The target is a bacterial DUF2493 domain-containing protein, possibly a single domain of it.

Target sequence: MRVFVCGGRGFTDRESLRSALDRIASGARIDVVIHGDAAGADRLAGEWARLSGIRELAFPADWERHGRAAGPIRNRRMLVEGEPDLVVAFPGGRGTANMMRQARAAGVPVLEPITASGETSGR

Starting nanobody (VHH), numbered sequentially along the chain: QWQLVESGGGLVQAGGSLRLSCTASGFTFDYLIMGWYRQTAGNEREWVAFIIGPDLIFYADSVKGRFTISRDNAKNTVYLQMNSLKPEDTAVYYCAARDRETRKRSWGQGTPVTVSS

Predicted starting complex, target first:
Amino acid sequence: MRVFVCGGRGFTDRESLRSALDRIASGARIDVVIHGDAAGADRLAGEWARLSGIRELAFPADWERHGRAAGPIRNRRMLVEGEPDLVVAFPGGRGTANMMRQARAAGVPVLEPITASGETSGR
Amino acid sequence: QWQLVESGGGLVQAGGSLRLSCTASGFTFDYLIMGWYRQTAGNEREWVAFIIGPDLIFYADSVKGRFTISRDNAKNTVYLQMNSLKPEDTAVYYCAARDRETRKRSWGQGTPVTVSS
């Protein structure tokens, strides 16, 4: 299974990210962790992959070539070239929202392990 | 050689229930990431529910608590039990599978579901 991880550059909750990815890995073998090579969730996902012996595939944005469009262009590349089976989205801003929207439009399931499910349950 | 065959769609009144079935052949069933998608007129396909392995199940927020995905490995079949149906659930429902080794995505031909008010 090819898992794409996204989230905010300010996301630091290593234990929640580890718990979510460990749960996913218990259900199916993860062959590669795909991320945008940014700070925050992307870096933590890379750390988790290395500690787990799982291959990484990083897609840094090319700000020099594309300017403000670099994020959305990189996000499209991750879908087309990365071929994720699942997107795991941690809390983030506009870039994370853009990634989730593109993934949904491409028919890729999007999981938000921290935000909606636990808090939406009203507990 | 692989195939996905959906069944169980139809016309139902609001508040009613339907059970969709998807039978997979030509795959090693235990390796599939399987799910249900739906498409309404004028919109893109959206995921509804998917299952990874025996236990890892996810639902879209719009169907959580009303729909249940399950699998029967003996029959190579994935089910979508749809309860408390609403007119907004009217769509063509597609079974989809992704082969973890080849990464090819496969779709069924779709089963129409109409929920009348």

Nothing here is measured in an experiment: all structures and effects on binding are computed predictions.

Round 1 changes the binder from I to Q at position 52 in CDR2 and from R to N at position 103 in CDR3. I52 rests on target M1, while R103 forms a salt bridge with target E83 and lies against the like-charged target R2. Once both changes are in the sequence, predicted affinity is far lower. No reliable pose emerges, so the cause could be a polar amide at a hydrophobic contact, the loss of a charge pair, or both. The starting design remains the parent.

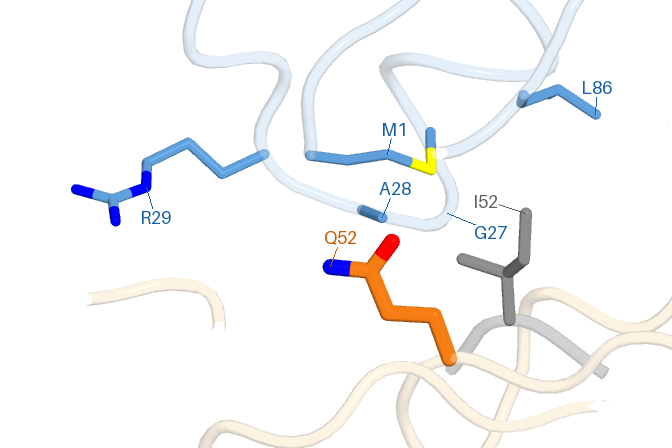
I to Q at binder position 52, with the old side chain gray, the new one orange, and target M1, G27, A28, R29 and L86 blue. Here and below, any dashes link polar atoms that lie close in one sampled model; the discussion ignores those that don't recur across predictions.

Round 2 tries I to K at position 33 in CDR1 and F to Y at position 50 in CDR2. I33 contacts target M1 and D85, and F50 lies on target P109. With this pair, the binder is predicted to grip the target far worse, and the parent stays. The model finds no convincing placement. Both changes bring polar groups to largely nonpolar contacts, which may cost more than a lysine could gain near target D85.

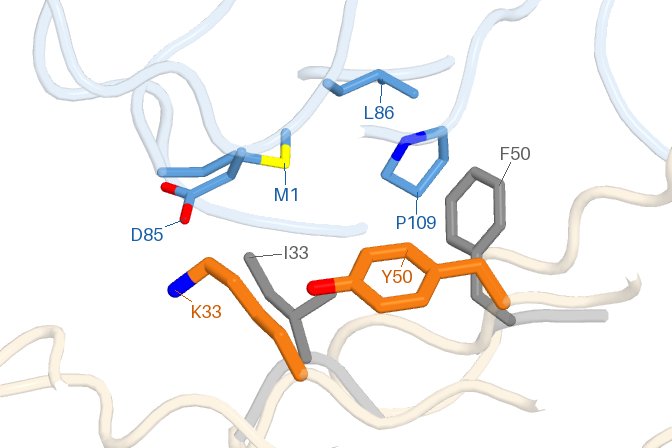
I to K at binder position 33 and F to Y at 50, with target M1, D85, L86 and P109.

Round 3 makes L to I at position 32 in CDR1 and F to Y at position 58 in CDR2. L32 has no lasting contact, and F58 sits on target L111. When these are introduced, the modelled complex is tighter, and this design becomes the parent. I32 reaches target M1, Y58 keeps target L111, and binder W107 meets target G107, although binder R103 loses its salt bridge. Added hydrophobic packing may explain the gain, but neither change is tested alone.

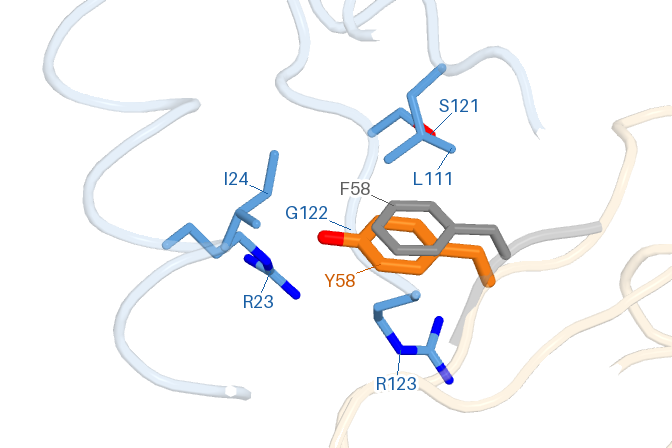
F to Y at binder position 58, with target R23, I24 and L111.

Round 4 brings I to L at position 57 in CDR2 and E to V at position 101 in CDR3. I57 only grazes target G122, and E101 has no regular partner. Together, these changes strengthen predicted binding, and both pass into the parent. L57 brushes target R23 and R123, V101 also lacks a partner, and binder I52 gains target G27. Such light contacts do not really explain the improvement.

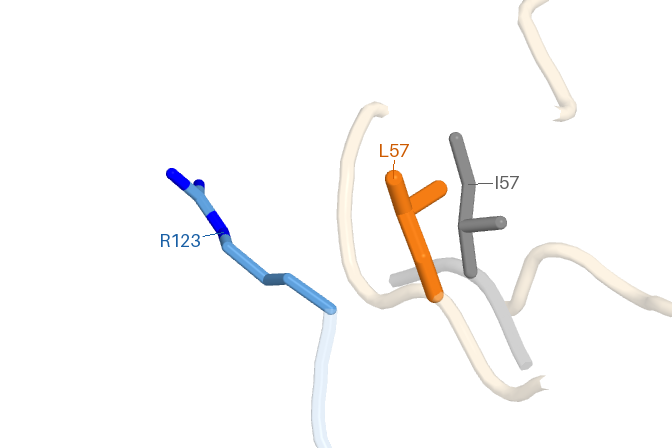
I to L at binder position 57, with target R123.

Round 5 pairs I to R at position 33 with I to L at position 52. Both isoleucines lie by target M1, and I52 also touches target G27. Once the pair is in place, expected affinity is much lower, and the parent is kept. There is no dependable pose to inspect. As with lysine earlier, a long cation may suit position 33 poorly, though the altered branching at 52 could also matter.

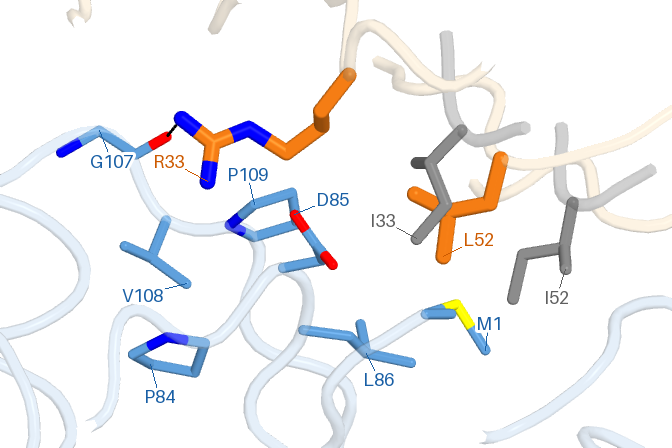
I to L at binder position 52 and I to R at 33, with target M1, D85, L86 and P109.

Round 6 tests I to V at position 32 and R to T at position 105 in CDR3. I32 contacts target M1, and R105 hydrogen bonds to the backbone of target D85 and G107. With these changes, the binder's predicted grip is worse, and neither is kept. V32 still meets target M1, but T105 only skims target G107. Binder Y37 loses its backbone hydrogen bond to that glycine, and binder I52 leaves target G27. Threonine is probably too short to replace arginine's bonds.

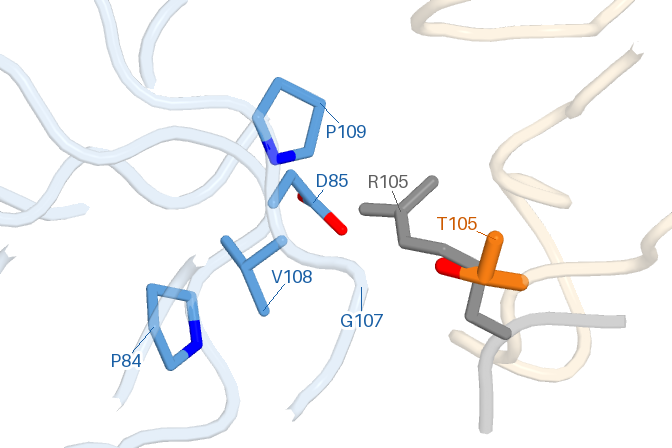
R to T at binder position 105, with target D85, G107 and P109.

Round 7 combines T to D at position 28 in CDR1 with I to L at position 52. T28 makes no consistent contact, whereas I52 lies against target M1 and G27. When both are introduced, the computed complex is far weaker, so the parent stands. No trustworthy pose forms. Because position 28 lacks a partner, the likelier cause is that 52 needs isoleucine's particular shape, although the new negative charge cannot be excluded.

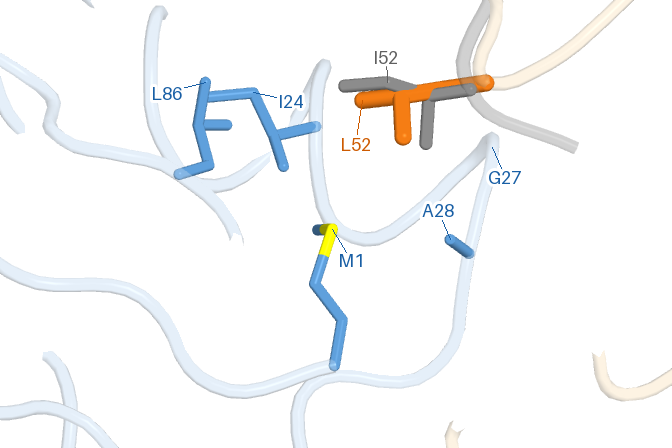
I to L at binder position 52, with target M1, I24, G27 and L86.

Round 8 changes Y to H at position 58 and R to W at position 105. Y58 covers target L111, and R105 bonds to the backbone of target D85 and G107. These changes greatly weaken predicted binding and are dropped. H58 stays on target L111 and W105 leans on target P109, but the arginine's hydrogen bonds disappear, as do those from binder Y37 and W47 to target G107 and V110. Ring packing seems a poor substitute for these backbone bonds.

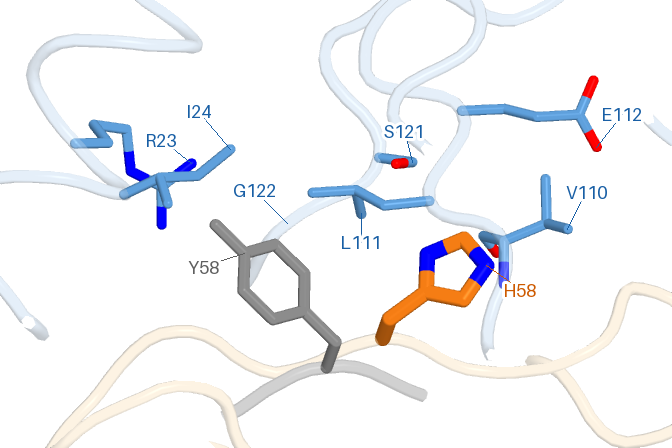
Y to H at binder position 58, with target R23, I24, V110 and L111.

Round 9 tries L to Y at position 57 and R to F at position 105. L57 lightly touches target R23 and R123, while R105 holds the target backbone. Once these are in the sequence, computed affinity is far lower, and the parent is unchanged. Y57 finds no stable contact, and F105 lies over target G107 and P109. A phenyl ring cannot donate arginine's hydrogen bonds, which plausibly outweighs the packing gained elsewhere.

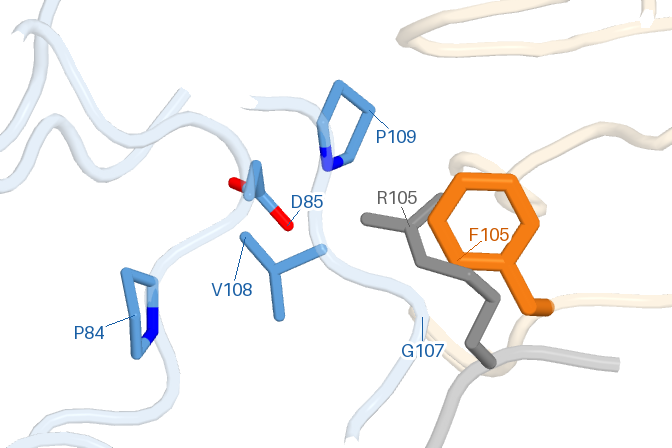
R to F at binder position 105, with target D85, G107 and P109.

Round 10 makes I to Q at position 32 and D to Q at position 55 in CDR2. I32 rests on target M1, and D55 has no persistent contact. With the two glutamines, the binder is expected to hold the target less well, so they are set aside. Q32 leaves target M1 and just brushes target A28 and R29, while Q55 stays unengaged. Losing the methionine contact is the likeliest cost, even though binder F50 gains target L111.

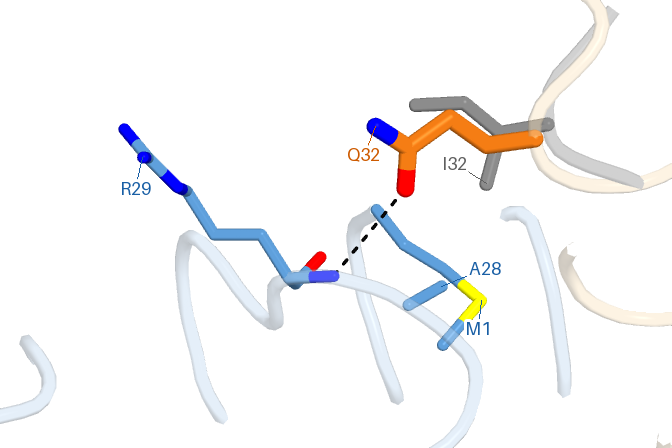
I to Q at binder position 32, with target M1, A28 and R29.

Round 11 introduces I to M at position 32 and R to Q at position 103. I32 contacts target M1, and in this parent R103 again pairs with target E83, close to target R2. When both changes are made, the predicted complex is much weaker, and the parent stays. M32 settles on target A28 instead, and Q103 scarcely reaches target R2 and E83. Any relief of charge repulsion apparently fails to repay the lost salt bridge and methionine contact.

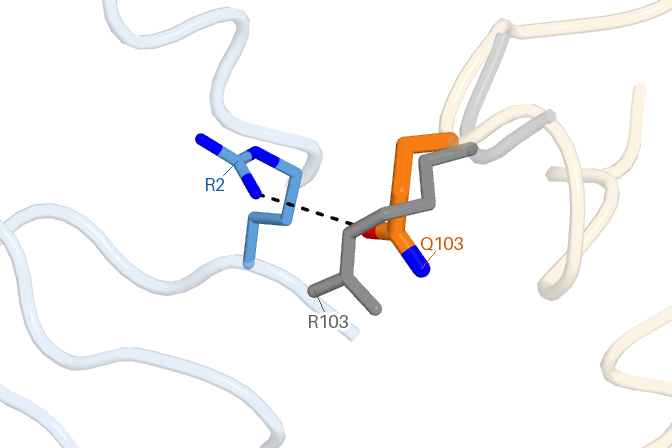
R to Q at binder position 103, with target R2 and the old binder laid onto the new pose.

Round 12 tests L to Y at position 56 in CDR2 with R to F at position 105. L56 fits against target R23, I24 and G27 on a helix, and R105 bonds to the target backbone. This combination sharply weakens modelled binding and is discarded. No credible pose results. Tyrosine may be too bulky for the helix face, but F105 has already appeared in one large loss.

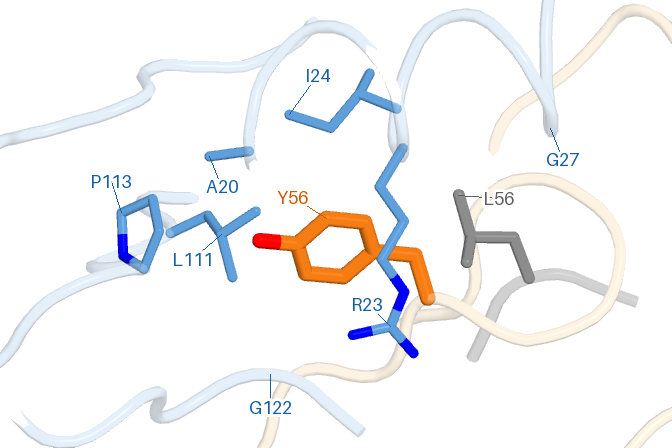
L to Y at binder position 56, with target A20, R23, I24 and G27.

Round 13 makes L to I at position 57, restoring the starting residue, and R to T at position 105. L57 grazes target R23 and R123, and R105 bonds to target D85 and G107. Once both are present, predicted affinity is lower, and the parent is retained. I57 keeps the same faint contacts, T105 has no lasting one, and binder I52 loses target G27. The missing arginine is again the main suspect, despite a new bond from binder R103 to the backbone of target E83.

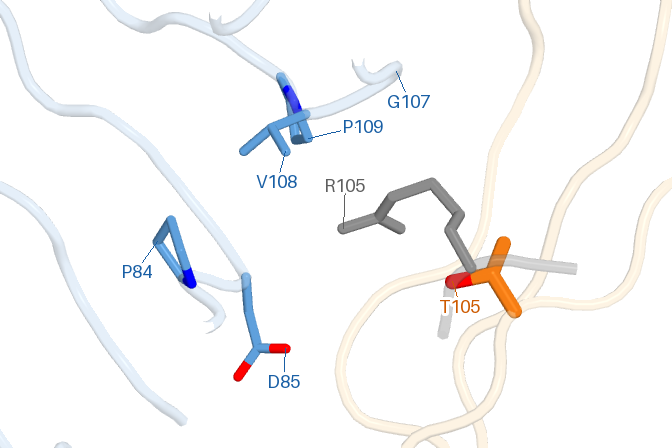
R to T at binder position 105, with target P84, D85, G107 and V108.

Round 14 pairs L to F at position 56 with R to Y at position 98 in CDR3. L56 lies on target R23, I24 and G27, and R98 forms a salt bridge with target D85. With these aromatics, the binder's modelled grip is far worse, and neither carries forward. The binder cannot be placed with confidence. Crowding at the helix and removal of the charge pair are both plausible causes.

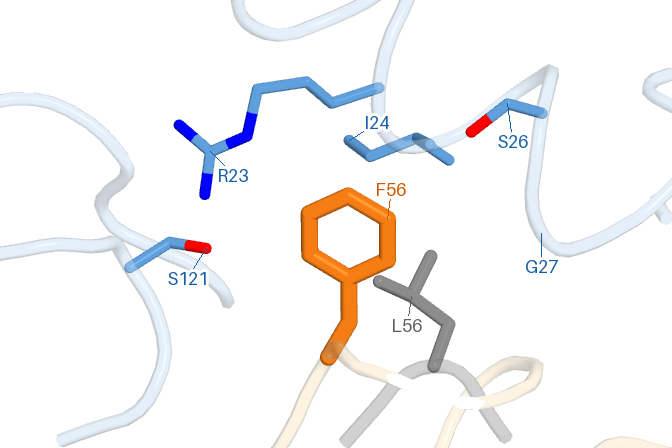
L to F at binder position 56, with target R23, I24, S26 and G27.

Round 15 tries I to Q at position 52 and R to F at position 103. I52 touches target M1 and G27, and R103 pairs with target E83. When these are introduced, the complex is predicted to be far weaker, leaving the parent in place. No clear pose appears. As in round 1, a hydrophobic contact and a salt bridge are altered together, so their shares cannot be separated.

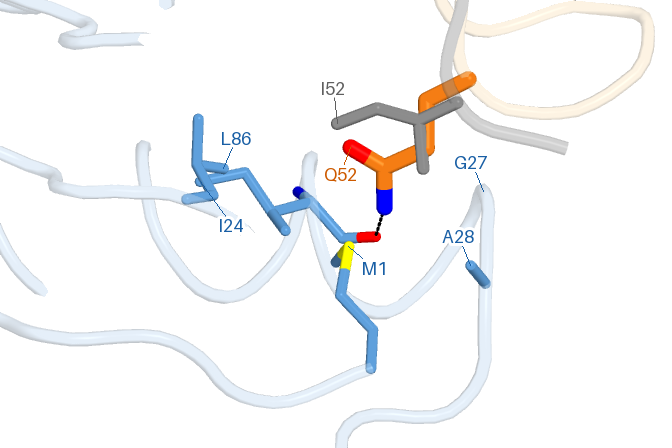
I to Q at binder position 52, with target M1, I24, G27 and L86.

Round 16 changes D to N at position 55 and Y to V at position 58. D55 has no regular partner, and Y58 sits on target L111. The two changes weaken computed binding and are not kept. N55 remains unengaged and V58 still meets target L111, but the pose shifts. Binder W47 loses its bond to target V110, binder F50 leaves target L86, and binder I52 trades target G27 for L86. A large ring at 58 may help hold these neighbours in position.

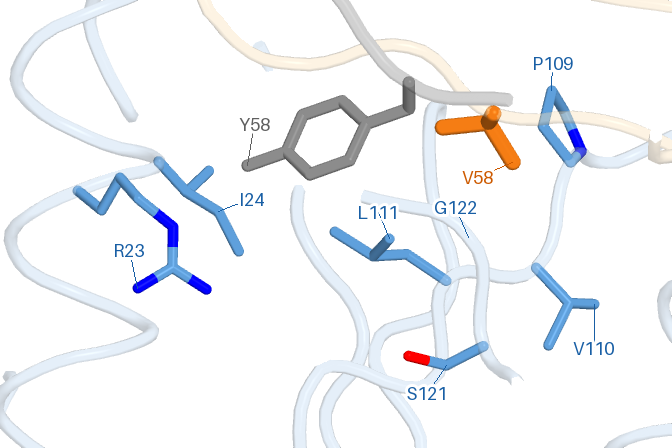
Y to V at binder position 58, with target R23, P109, V110 and L111.

Round 17 makes F to L at position 50 and L to V at position 56. F50 contacts target L86 and P109, and L56 contacts target R23, I24 and G27. Once both are in the sequence, predicted affinity is higher, and this design becomes the parent. L50 lies on target P109 and L111, and V56 keeps target R23 and G27. Binder I33 gains target L86, binder W47 gains target L111, and the backbone of binder L57 hydrogen bonds to target R23, while binder Y37 and W107 release target G107. The smaller side chains may let CDR2 settle closer, though the credit belongs to the pair.

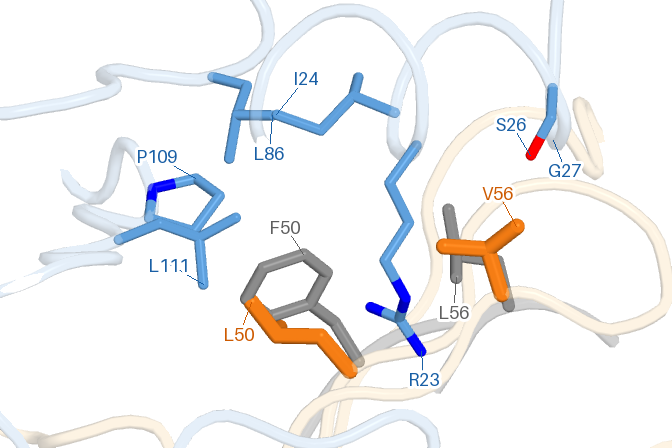
L to V at binder position 56 and F to L at 50, with target R23, G27, L86, P109 and L111.

Round 18 tests V to E at position 56 and R to A at position 105. V56 touches target R23 and G27, and R105 lies against target G107 and bonds to its backbone. With these changes, the binder is predicted to grip far worse, and the parent stays. E56 hydrogen bonds to target S26 and keeps G27, while A105 hardly reaches target G107. Binder L50 loses target P109, and binder Y58 loses a hydrogen bond to target R23. Shortening 105 probably hurts, and glutamate may also disturb the CDR2 fit.

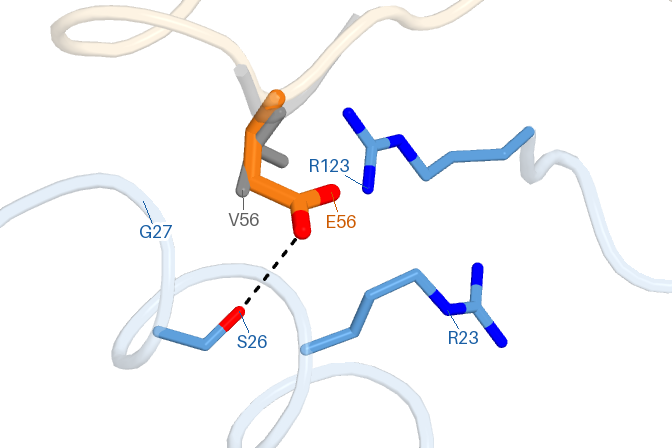
V to E at binder position 56, with target R23, S26, G27 and R123.

The best design overall comes from round 17 and is predicted to bind far better than the start, with a confidently modelled interface. It carries L to I at position 32, F to L at 50, L to V at 56, I to L at 57, F to Y at 58 and E to V at 101.

Final sequence: QWQLVESGGGLVQAGGSLRLSCTASGFTFDYIIMGWYRQTAGNEREWVALIIGPDVLYYADSVKGRFTISRDNAKNTVYLQMNSLKPEDTAVYYCAARDRVTRKRSWGQGTPVTVSS

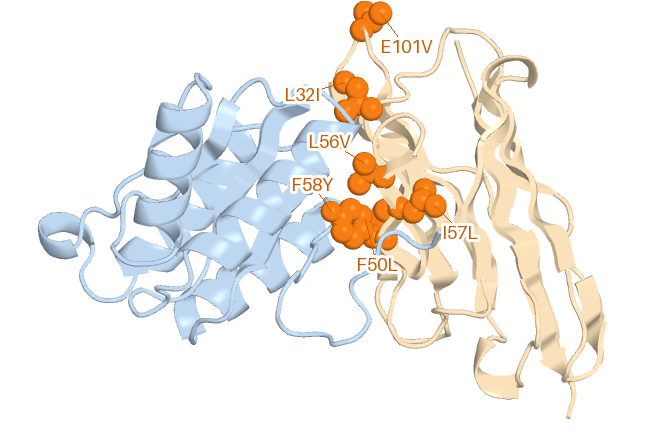
The whole final complex, with the target pale blue, the binder pale orange, and side chains that differ from the start as orange spheres.

The predictions favor a binder that covers target M1, L86, P109 and L111 and the helix from R23 to G27 with compact hydrophobic side chains. That means isoleucine at binder positions 32, 33 and 52 around target M1, leucine at 50 and valine at 56. Larger rings have a place on target L111, where binder Y58 also hydrogen bonds to target R23 and framework W47 to the backbone of target V110. Binder L57 contributes a backbone bond, while V101 has no evident contact role.

They also favor three CDR3 arginines: R98 for target D85, R103 for target E83 despite the nearby target R2, and R105 for the backbone of target G107. The case for R105 is broadest, since every design replacing it loses predicted affinity, whereas R98 is changed only once.

On the binder, the predictions argue against cations at 33, glutamine or even leucine at 52, aromatics or glutamate at 56, smaller residues at 58, and long side chains at 32 that stray from target M1. Every round makes two changes, so each preference at a single position remains an inference.